A nanobody for a putative pre-16S rRNA nuclease

The target is a putative pre-16S rRNA nuclease from a Paceibacterota bacterium.

Target sequence: MSIILAIDYGLARIGLAISYVGLAEPLKVIKNDLTASKLNIGDQALEEIKNIIEKEKVEKIVLGISEQEMAKKTLEFSEHLKSLFSLDVILVDEALSSYEVEQRLKELPKKNRRQAIDHYAAAIILENYLDLC

Starting nanobody, numbered sequentially along the chain: QVQLQESGGGLVQAGGSLRLSCAASGRTSGLVAMGWFRQAPGKEREFVAAVLLNVDTTYNADSVKGRFTISRDNAKNTVSLQMNSLKPEDTAVYYCAAWRMWPLGTFDPQYWGQGTQVTVSS

In silico complex, binder last:
């Protein structure tokens, strides 16, 4: 089984999920600080992603693509990742709206619902990819 | 779960033009790309062109670059292939295709149309 990192890319936050044995697991939310960046990814966020890729021996990246202007930024991000890490970057549609993610999260304890949800969104993206395989 | 319907095929003289259209219906949410392949008699099916549905990034086979243009129509889940400067070697059945996972070459399309015949006469 390939070790797969899924990314829910955003300009403020980046959600991560991982699969070791074909099951998607939410991993973490990273702040995307663009203050000094010429790219749409902050230096600290990129370093955290690099460390995860190296530590977990990630073999493939799955990236959710949204719509319109955010989709264009996401495509640019995917090309940047492919260049930096020499890994396959696979685009899948973000199948769920923010509303749908929130509805799934209502089944979690209430304290978890007030936190950033980007890593749960990344896990859903990864689940969708694994279902297509 | 996704049906693809081609239209616009036919007979055309060399040097002429045709415009193919493909409409996707059914569970179209989650499609990332749509495009065209073609298969001439006795030959393998070959890629022609594709477009990412959420941006207007396009990809063309070298054999049709500069002559064929793929675009996403304003109509929902519809793509078009404008074919100009047609040659007899463009004669083939043209198949609409759709992907849930991209990039090209790593994944075969998950959905196929039934095909439309394009015949280019000299």
């Amino acid at each position: 089984m390939s070790i797969i990192l899924a990314i829910d890319y955003g300009l403020a936050r980046i959600g991560l999920a991982i699969s070791y044995v074909g099951l998607a697991e939410p991993l973490k939310v990273i702040k995307n600080d663009l203050t000094a960046s010429k790219l749409n990814i902050g230096d600290q966020a990129l370093e955290e992603i690099k460390n995860i890729i190296e530590k977990e021996k990630v073999e493939k990246i799955v990236l959710g693509i949204s719509e319109q202007e955010m989709a264009k930024k996401t495509l640019e991000f995917s090309e940047h990742l492919k260049s930096l890490f020499s890994l396959d970057v696979i685009l899948v549609d973000e199948a769920l709206s923010s509303y749908e993610v929130e509805q799934r999260l209502k089944e979690l304890p209430k304290k978890n619902r007030r936190q950033a949800i980007d890593h749960y969104a990344a896990a859903i993206i990864l689940e969708n990819y694994l279902d297509l395989c | 779960q996704v049906q693809l319907q081609e239209s616009g095929g036919g007979l055309v003289q060399a040097g002429g033009s045709l415009r193919l259209s493909c409409a996707a219906s059914g569970r179209t949410s989650g499609l990332v790309a749509m495009g065209w392949f073609r298969q001439a008699p006795g030959k393998e099916r070959e890629f022609v062109a594709a477009v990412l549905l959420n941006v207007d990034t396009t990809y063309n086979a070298d054999s049709v670059k500069g002559r064929f243009t793929i675009s996403r129509d304003n109509a929902k889940n519809t793509v078009s292939l404008q074919m100009n400067s047609l040659k007899p070697e463009d004669t083939a059945v043209y198949y609409c295709a759709a992907w849930r996972m991209w990039p090209l070459g790593t994944f075969d399309p998950q959905y196929w149309g039934q095909g439309t015949q394009v015949t280019v006469s000299s």

All structures here are computed rather than measured, so read every effect on binding as a prediction.

The first candidate carries Asn54Gln/Val55Asp/Arg100Tyr, two mutations in the nanobody's CDR2 loop and one in CDR3. The model cannot place the starting design reliably on the target, so the old residues have no known partners. The combination is predicted to be harmful. This candidate has no dependable placement either, leaving no contacts to explain the result, and the starting design remains the template, the best design so far and the one that receives the next mutations.

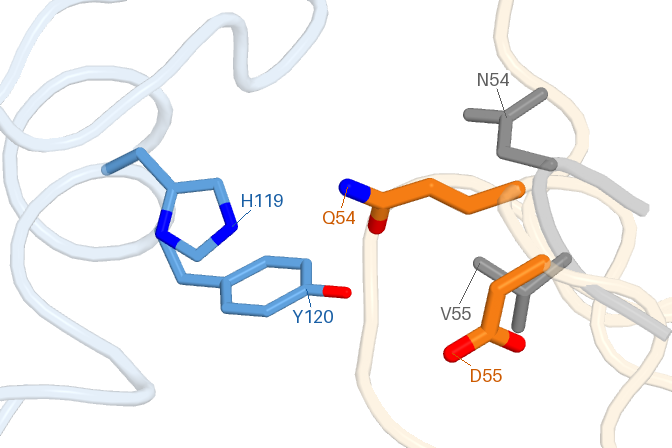
Asn54Gln and Val55Asp near target His119 and Tyr120, with the old binder laid onto the new pose, old side chains in gray, new ones in orange and target residues in blue. Throughout, dashed lines are the polar contacts of just the one model drawn; the text follows the consensus of the predictions, so the two can differ.

Next comes Asn54Phe/Pro103Ile/Asp108Glu, with one mutation in CDR2 and two in CDR3, again at positions without established contacts. The model finds this candidate more likely to bind, and it becomes the template. A defined interface now appears: Phe54 rests against target Ile65 and Glu67, and Ile103 against target Asp88 and Ile90, while Glu108 makes no lasting contact. The new hydrophobic side chains plausibly anchor both loops, but the three mutations arrive together, so none can be credited alone.

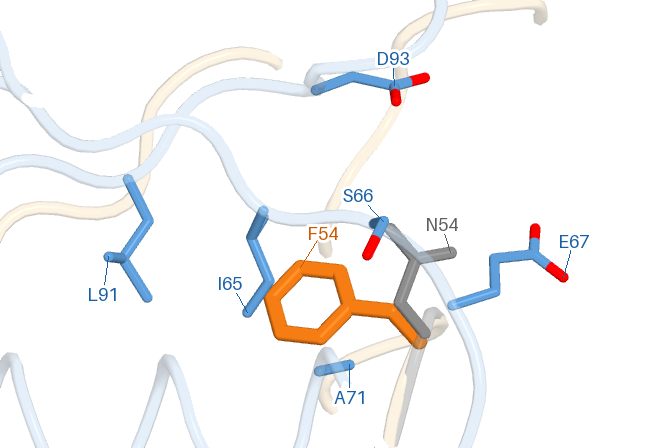
Asn54Phe with target Ile65, Ser66, Glu67, Ala71, Leu91 and Asp93.

Val55Gln changes a CDR2 residue that lies against Ala71 and Lys72 on a target helix. It is predicted to impair binding severely, and the model no longer settles on a binding mode. Valine is a compact nonpolar partner for an alanine methyl group and the hydrocarbon stem of a lysine. Glutamine is longer, more flexible and polar at its tip, so it probably covers that patch poorly.

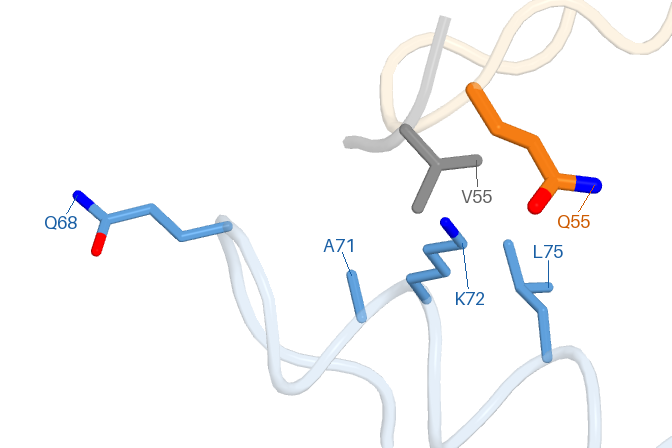
Val55Gln with target Gln68, Ala71, Lys72 and Leu75.

Also in CDR2, Leu52Pro replaces a leucine that meets target Leu75, further along the same helix. By the model, this candidate is much less likely to bind. Its position on the target becomes uncertain. Proline cannot reach as far as leucine, and it also restricts the backbone and removes an amide hydrogen, so the cause could be lost hydrophobic contact, a distorted loop or both.

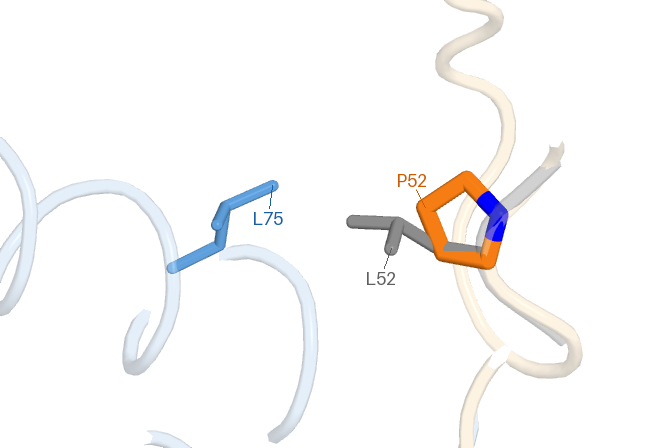
Leu52Pro beside target Leu75, with the variant laid onto the earlier design's pose.

Ile103Phe puts an aromatic ring in CDR3 where isoleucine touches target Asp88 and Ile90, at the start of a strand. The mutation is predicted to be very harmful, and no reliable complex emerges. Both residues are hydrophobic, which points to shape as the issue. The ring may be too bulky here, and phenylalanine lacks the branch at the beta carbon that suits isoleucine to an extended backbone.

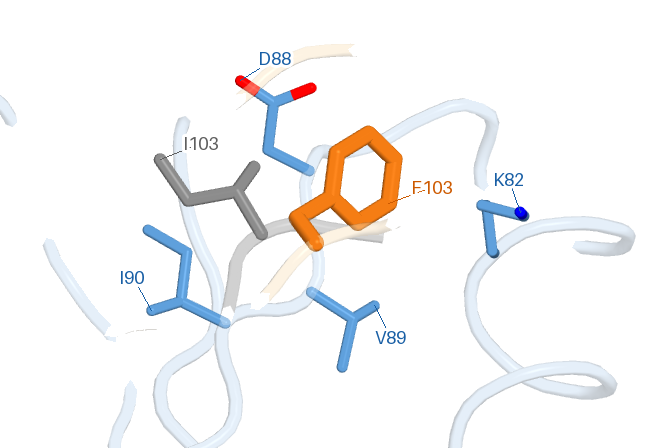
Ile103Phe with target Lys82, Asp88, Val89 and Ile90.

Phe54Leu exchanges the CDR2 ring that contacts target Ile65 and Glu67 for a smaller aliphatic side chain. This is predicted to diminish binding sharply. The nanobody loses its defined placement, suggesting that hydrophobicity alone is insufficient here and that the broad, flat face of phenylalanine covers surface that leucine cannot.

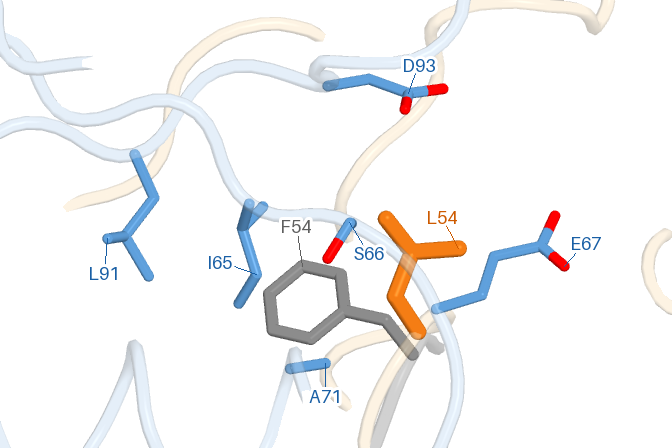
Phe54Leu with target Ile65, Ser66, Glu67, Ala71, Leu91 and Asp93.

Phe54Ile offers a beta-branched side chain to the same target partners, Ile65 and Glu67. The model rates it far less likely to bind than the template and again cannot dock it with confidence. Leucine and isoleucine are the same size but branch differently, so their shared result suggests that what is missing is the area or flatness of the ring. The template keeps Phe54.

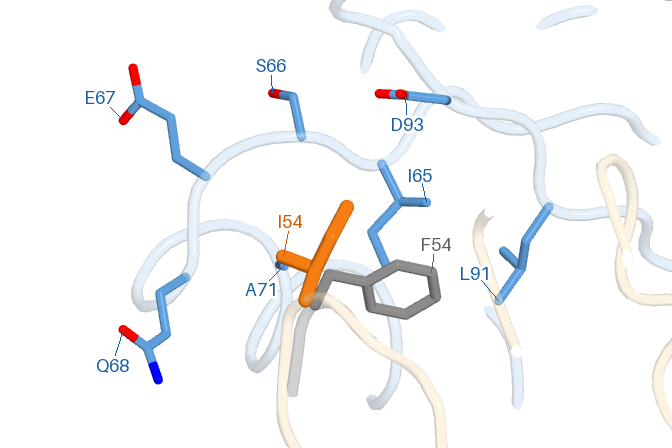
Phe54Ile with target Ile65, Ser66, Glu67, Gln68, Ala71, Leu91 and Asp93.

Thr106Arg alters a CDR3 threonine that has no consistent contact with the target. It is predicted to boost binding greatly and is carried into the template. Arg106 forms a salt bridge with target Asp88, a loop residue that the nanobody's Ile103 also touches. Arginine's length and positive charge probably let it reach a carboxylate that threonine could not, adding an interaction with no established contact given up in exchange.

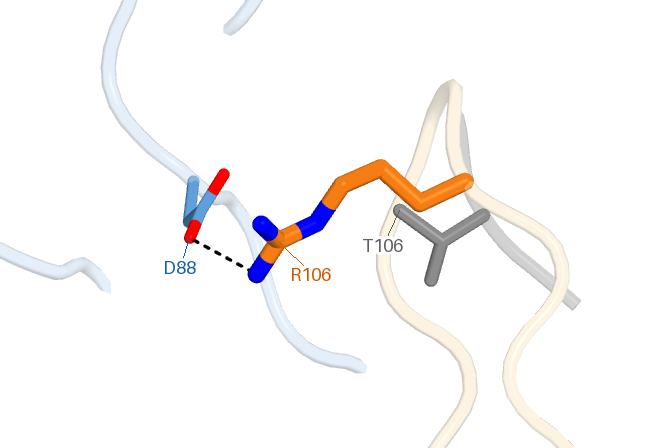
Thr106Arg with target Asp88.

Arg106Tyr swaps the partner of target Asp88 for a large, neutral aromatic residue. A steep loss of binding is predicted, and the arrangement of the complex becomes unclear. Tyrosine can donate a hydrogen bond, but it has no positive charge, and its rigid ring has fewer ways to aim that donor. Size alone is therefore unlikely to be what arginine contributes.

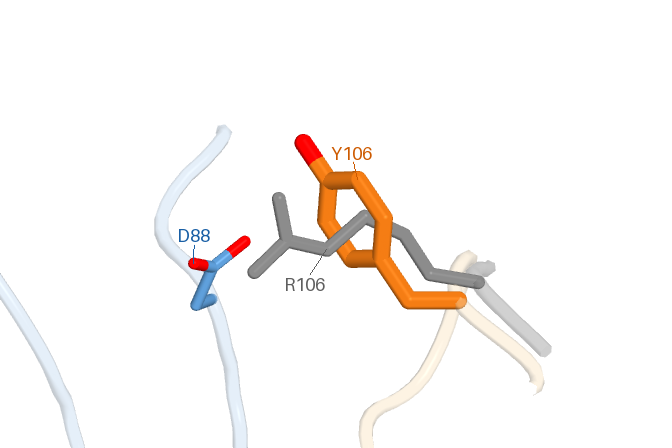
Arg106Tyr with target Asp88.

The next candidate, Phe54Asn/Ile103Pro/Arg106Gly, restores two starting residues and removes the side chain at 106. In the current template, Phe54 touches target Ile65, Ser66, Glu67 and Asp93, Ile103 touches Asp88 and Ile90, and Arg106 pairs with Asp88. Together the mutations are predicted to be highly harmful. The model finds no convincing binding mode, as one might expect when the ring, the branched side chain and the charge all go, though their separate shares cannot be read from this candidate.

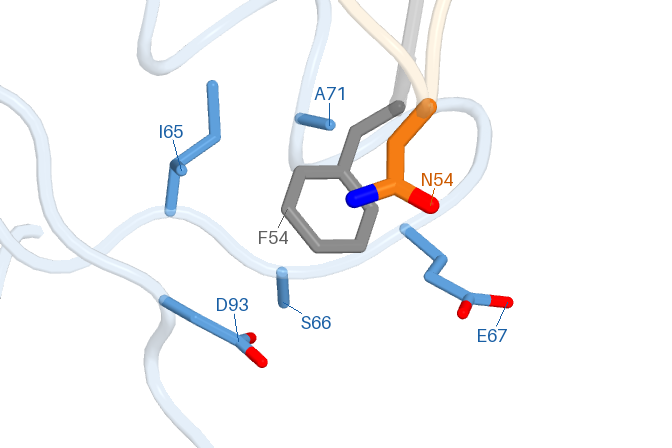
Phe54Asn with target Ile65, Ser66, Glu67, Ala71 and Asp93, the variant laid onto the earlier design's pose.

Thr57Ser removes a methyl group from a CDR2 residue that leans on target Leu75. The mutation is predicted to impair binding. The nanobody stays in place, but Ser57 only grazes Leu75. Since serine keeps the hydroxyl, the methyl is probably the useful part of threonine, helping the nanobody's Leu52 cover this nonpolar spot on the helix.

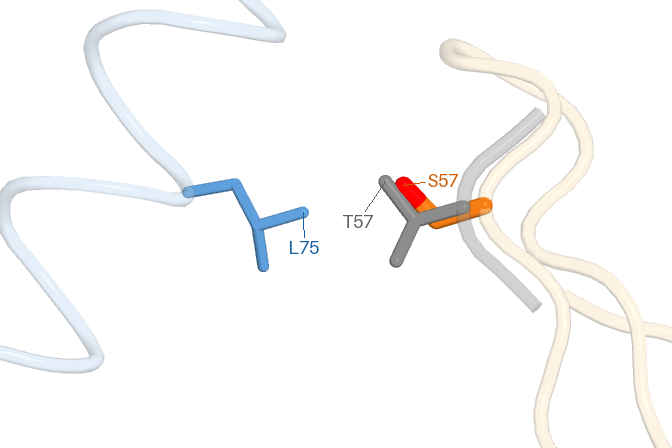
Thr57Ser with target Leu75.

Leu104Lys changes a CDR3 residue whose side chain sits among target Ser78, Glu79 and Lys82 on the helix and Val89 on the strand, and whose backbone hydrogen-bonds to that of Val89. The candidate is far less likely to bind, by the model, and has no trustworthy placement. Nearby Glu79 might seem to invite a positive charge, but leucine appears to use the nonpolar parts of this site. A lysine would probably pay to bury its charge there, and target Lys82 could repel it.

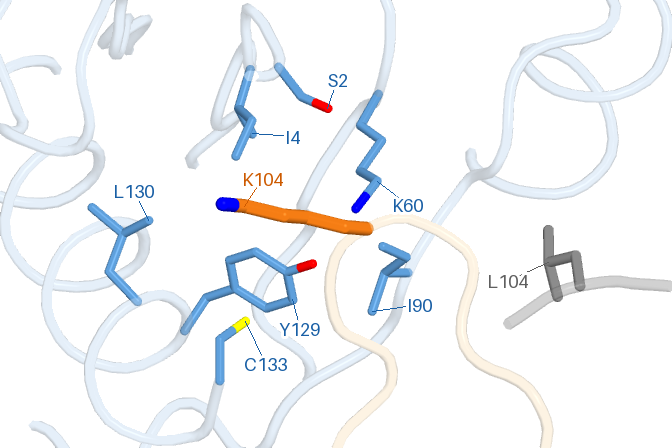
Leu104Lys with target Ser2, Ile4, Lys60, Ile90, Tyr129, Leu130 and Cys133, the variant laid onto the earlier design's pose.

Ile103Leu keeps the size of the side chain facing target Asp88 and Ile90 and only moves its branch point. Binding is predicted to diminish greatly, with no well-defined complex remaining. Bulk cannot explain this, so the result with phenylalanine deserves a second look. Both replacements lack beta branching, which may matter for fitting against Ile90 or for keeping this stretch of CDR3 extended.

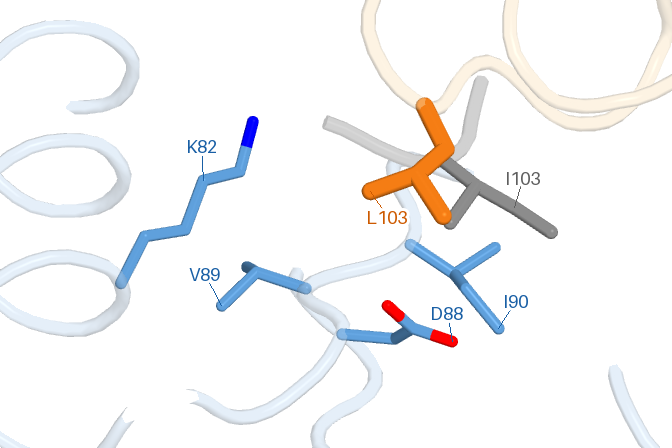
Ile103Leu with target Lys82, Asp88, Val89 and Ile90.

Phe54Leu/Tyr59Phe/Arg100Pro spans CDR2 and CDR3. Phe54 contacts target Ile65, Ser66, Glu67 and Asp93, Tyr59 just brushes Leu75 and Glu79, and Arg100 lies against Leu132. The set is predicted to impair binding heavily, and the model cannot fix the nanobody's position. Phe54Leu alone had a similar effect on an earlier template and could be explanation enough, so little can be concluded about the other two mutations.

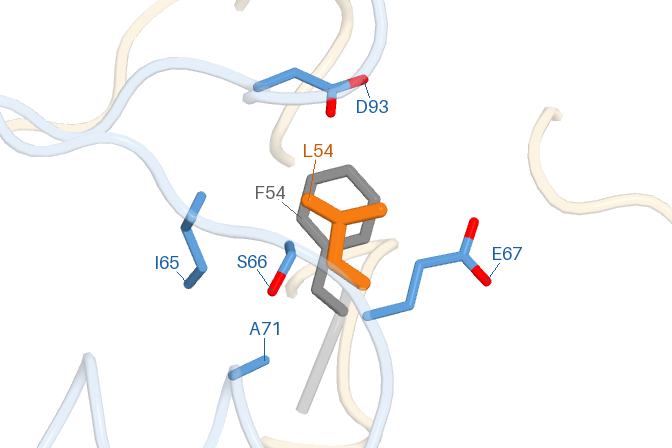
Phe54Leu with target Ile65, Ser66, Glu67, Ala71 and Asp93.

Arg106Gln places a neutral, flexible polar residue where arginine makes its salt bridge to target Asp88. This is predicted to be harmful, though less so than tyrosine. Gln106 still reaches Asp88, now through a hydrogen bond. The series suggests that a flexible donor preserves part of the interaction, while the full benefit needs arginine's charge and reach.

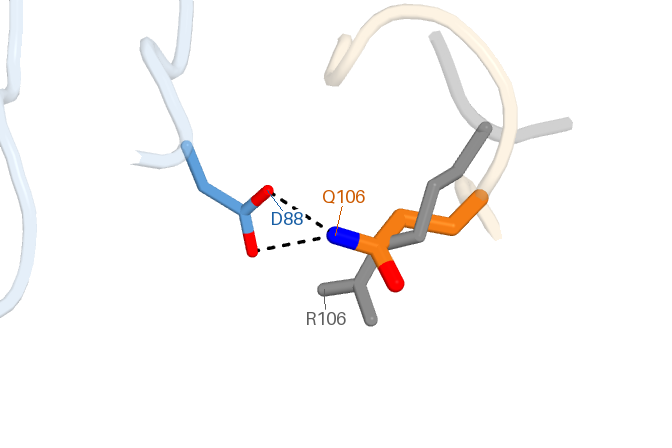
Arg106Gln with target Asp88.

Leu104Ile shifts the branch point of the residue that touches target Ser78, Glu79, Lys82 and Val89 and bonds to the Val89 backbone. It is predicted to improve binding, and this candidate becomes the template. Ile104 retains those interactions and also reaches target Leu91, although the nanobody's Met101 loses contact with Ile90. Isoleucine seems to fit the space between helix and strand better, and its preference for an extended backbone may support the pairing with Val89.

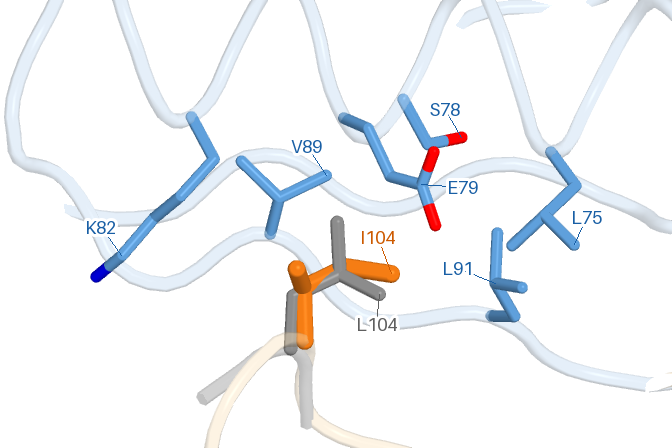
Leu104Ile with target Leu75, Ser78, Glu79, Lys82, Val89 and Leu91.

Trp102Ile changes a CDR3 residue that both presses against target Leu91 and hydrogen-bonds to it backbone to backbone. The model judges this candidate less likely to bind, so Trp102 stays. Ile102 keeps the hydrogen bond but loses the packing, and Ile104 slips away from target Glu79. Phe54 gains a backbone hydrogen bond with target Gln68 and Met101 regains Ile90, apparently without making up the difference. Tryptophan's large surface probably matters more here than beta branching.

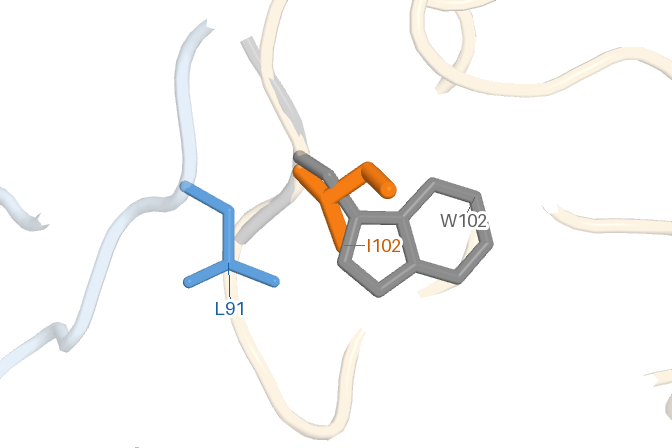
Trp102Ile with target Leu91.

The best design overall carries Asn54Phe/Pro103Ile/Leu104Ile/Thr106Arg/Asp108Glu. It is predicted to be far more likely to bind than the starting nanobody, and its interface is modeled with confidence.

Final sequence: QVQLQESGGGLVQAGGSLRLSCAASGRTSGLVAMGWFRQAPGKEREFVAAVLLFVDTTYNADSVKGRFTISRDNAKNTVSLQMNSLKPEDTAVYYCAAWRMWIIGRFEPQYWGQGTQVTVSS

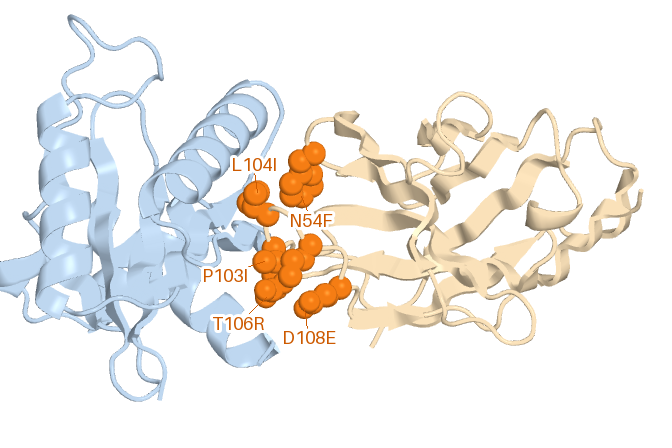
The whole final complex, with the target in pale blue, the nanobody in pale orange and side chains that differ from the start as orange spheres.

For this target, the predictions favor a CDR3 that runs alongside the strand from Val89 to Leu91, held by backbone hydrogen bonds from nanobody positions 102 and 104. The preferred side chains are a large aromatic tryptophan at 102, isoleucine at 103 against target Ile90, and isoleucine at 104 between strand and helix. Arginine at 106 adds a salt bridge to target Asp88.

In CDR2, the predictions favor phenylalanine at 54 over target Ile65, Ser66 and Asp93, and nonpolar contact with the helix: Val55 against Ala71 and Lys72, and Leu52 and the methyl of Thr57 against Leu75. The modeled interface also includes nanobody Val32 on target Val92 and Asp93, Arg100 on Leu132, and Met101 on Tyr129 and Leu132, though no single mutation tests these positions.

The predictions disfavor proline at 52, smaller aliphatic residues at 54, glutamine at 55, serine at 57, isoleucine at 102, leucine or phenylalanine at 103, lysine at 104 and neutral residues at 106. They reward exact shape as well as hydrophobicity, so even an exchange between leucine and isoleucine needs to be judged position by position.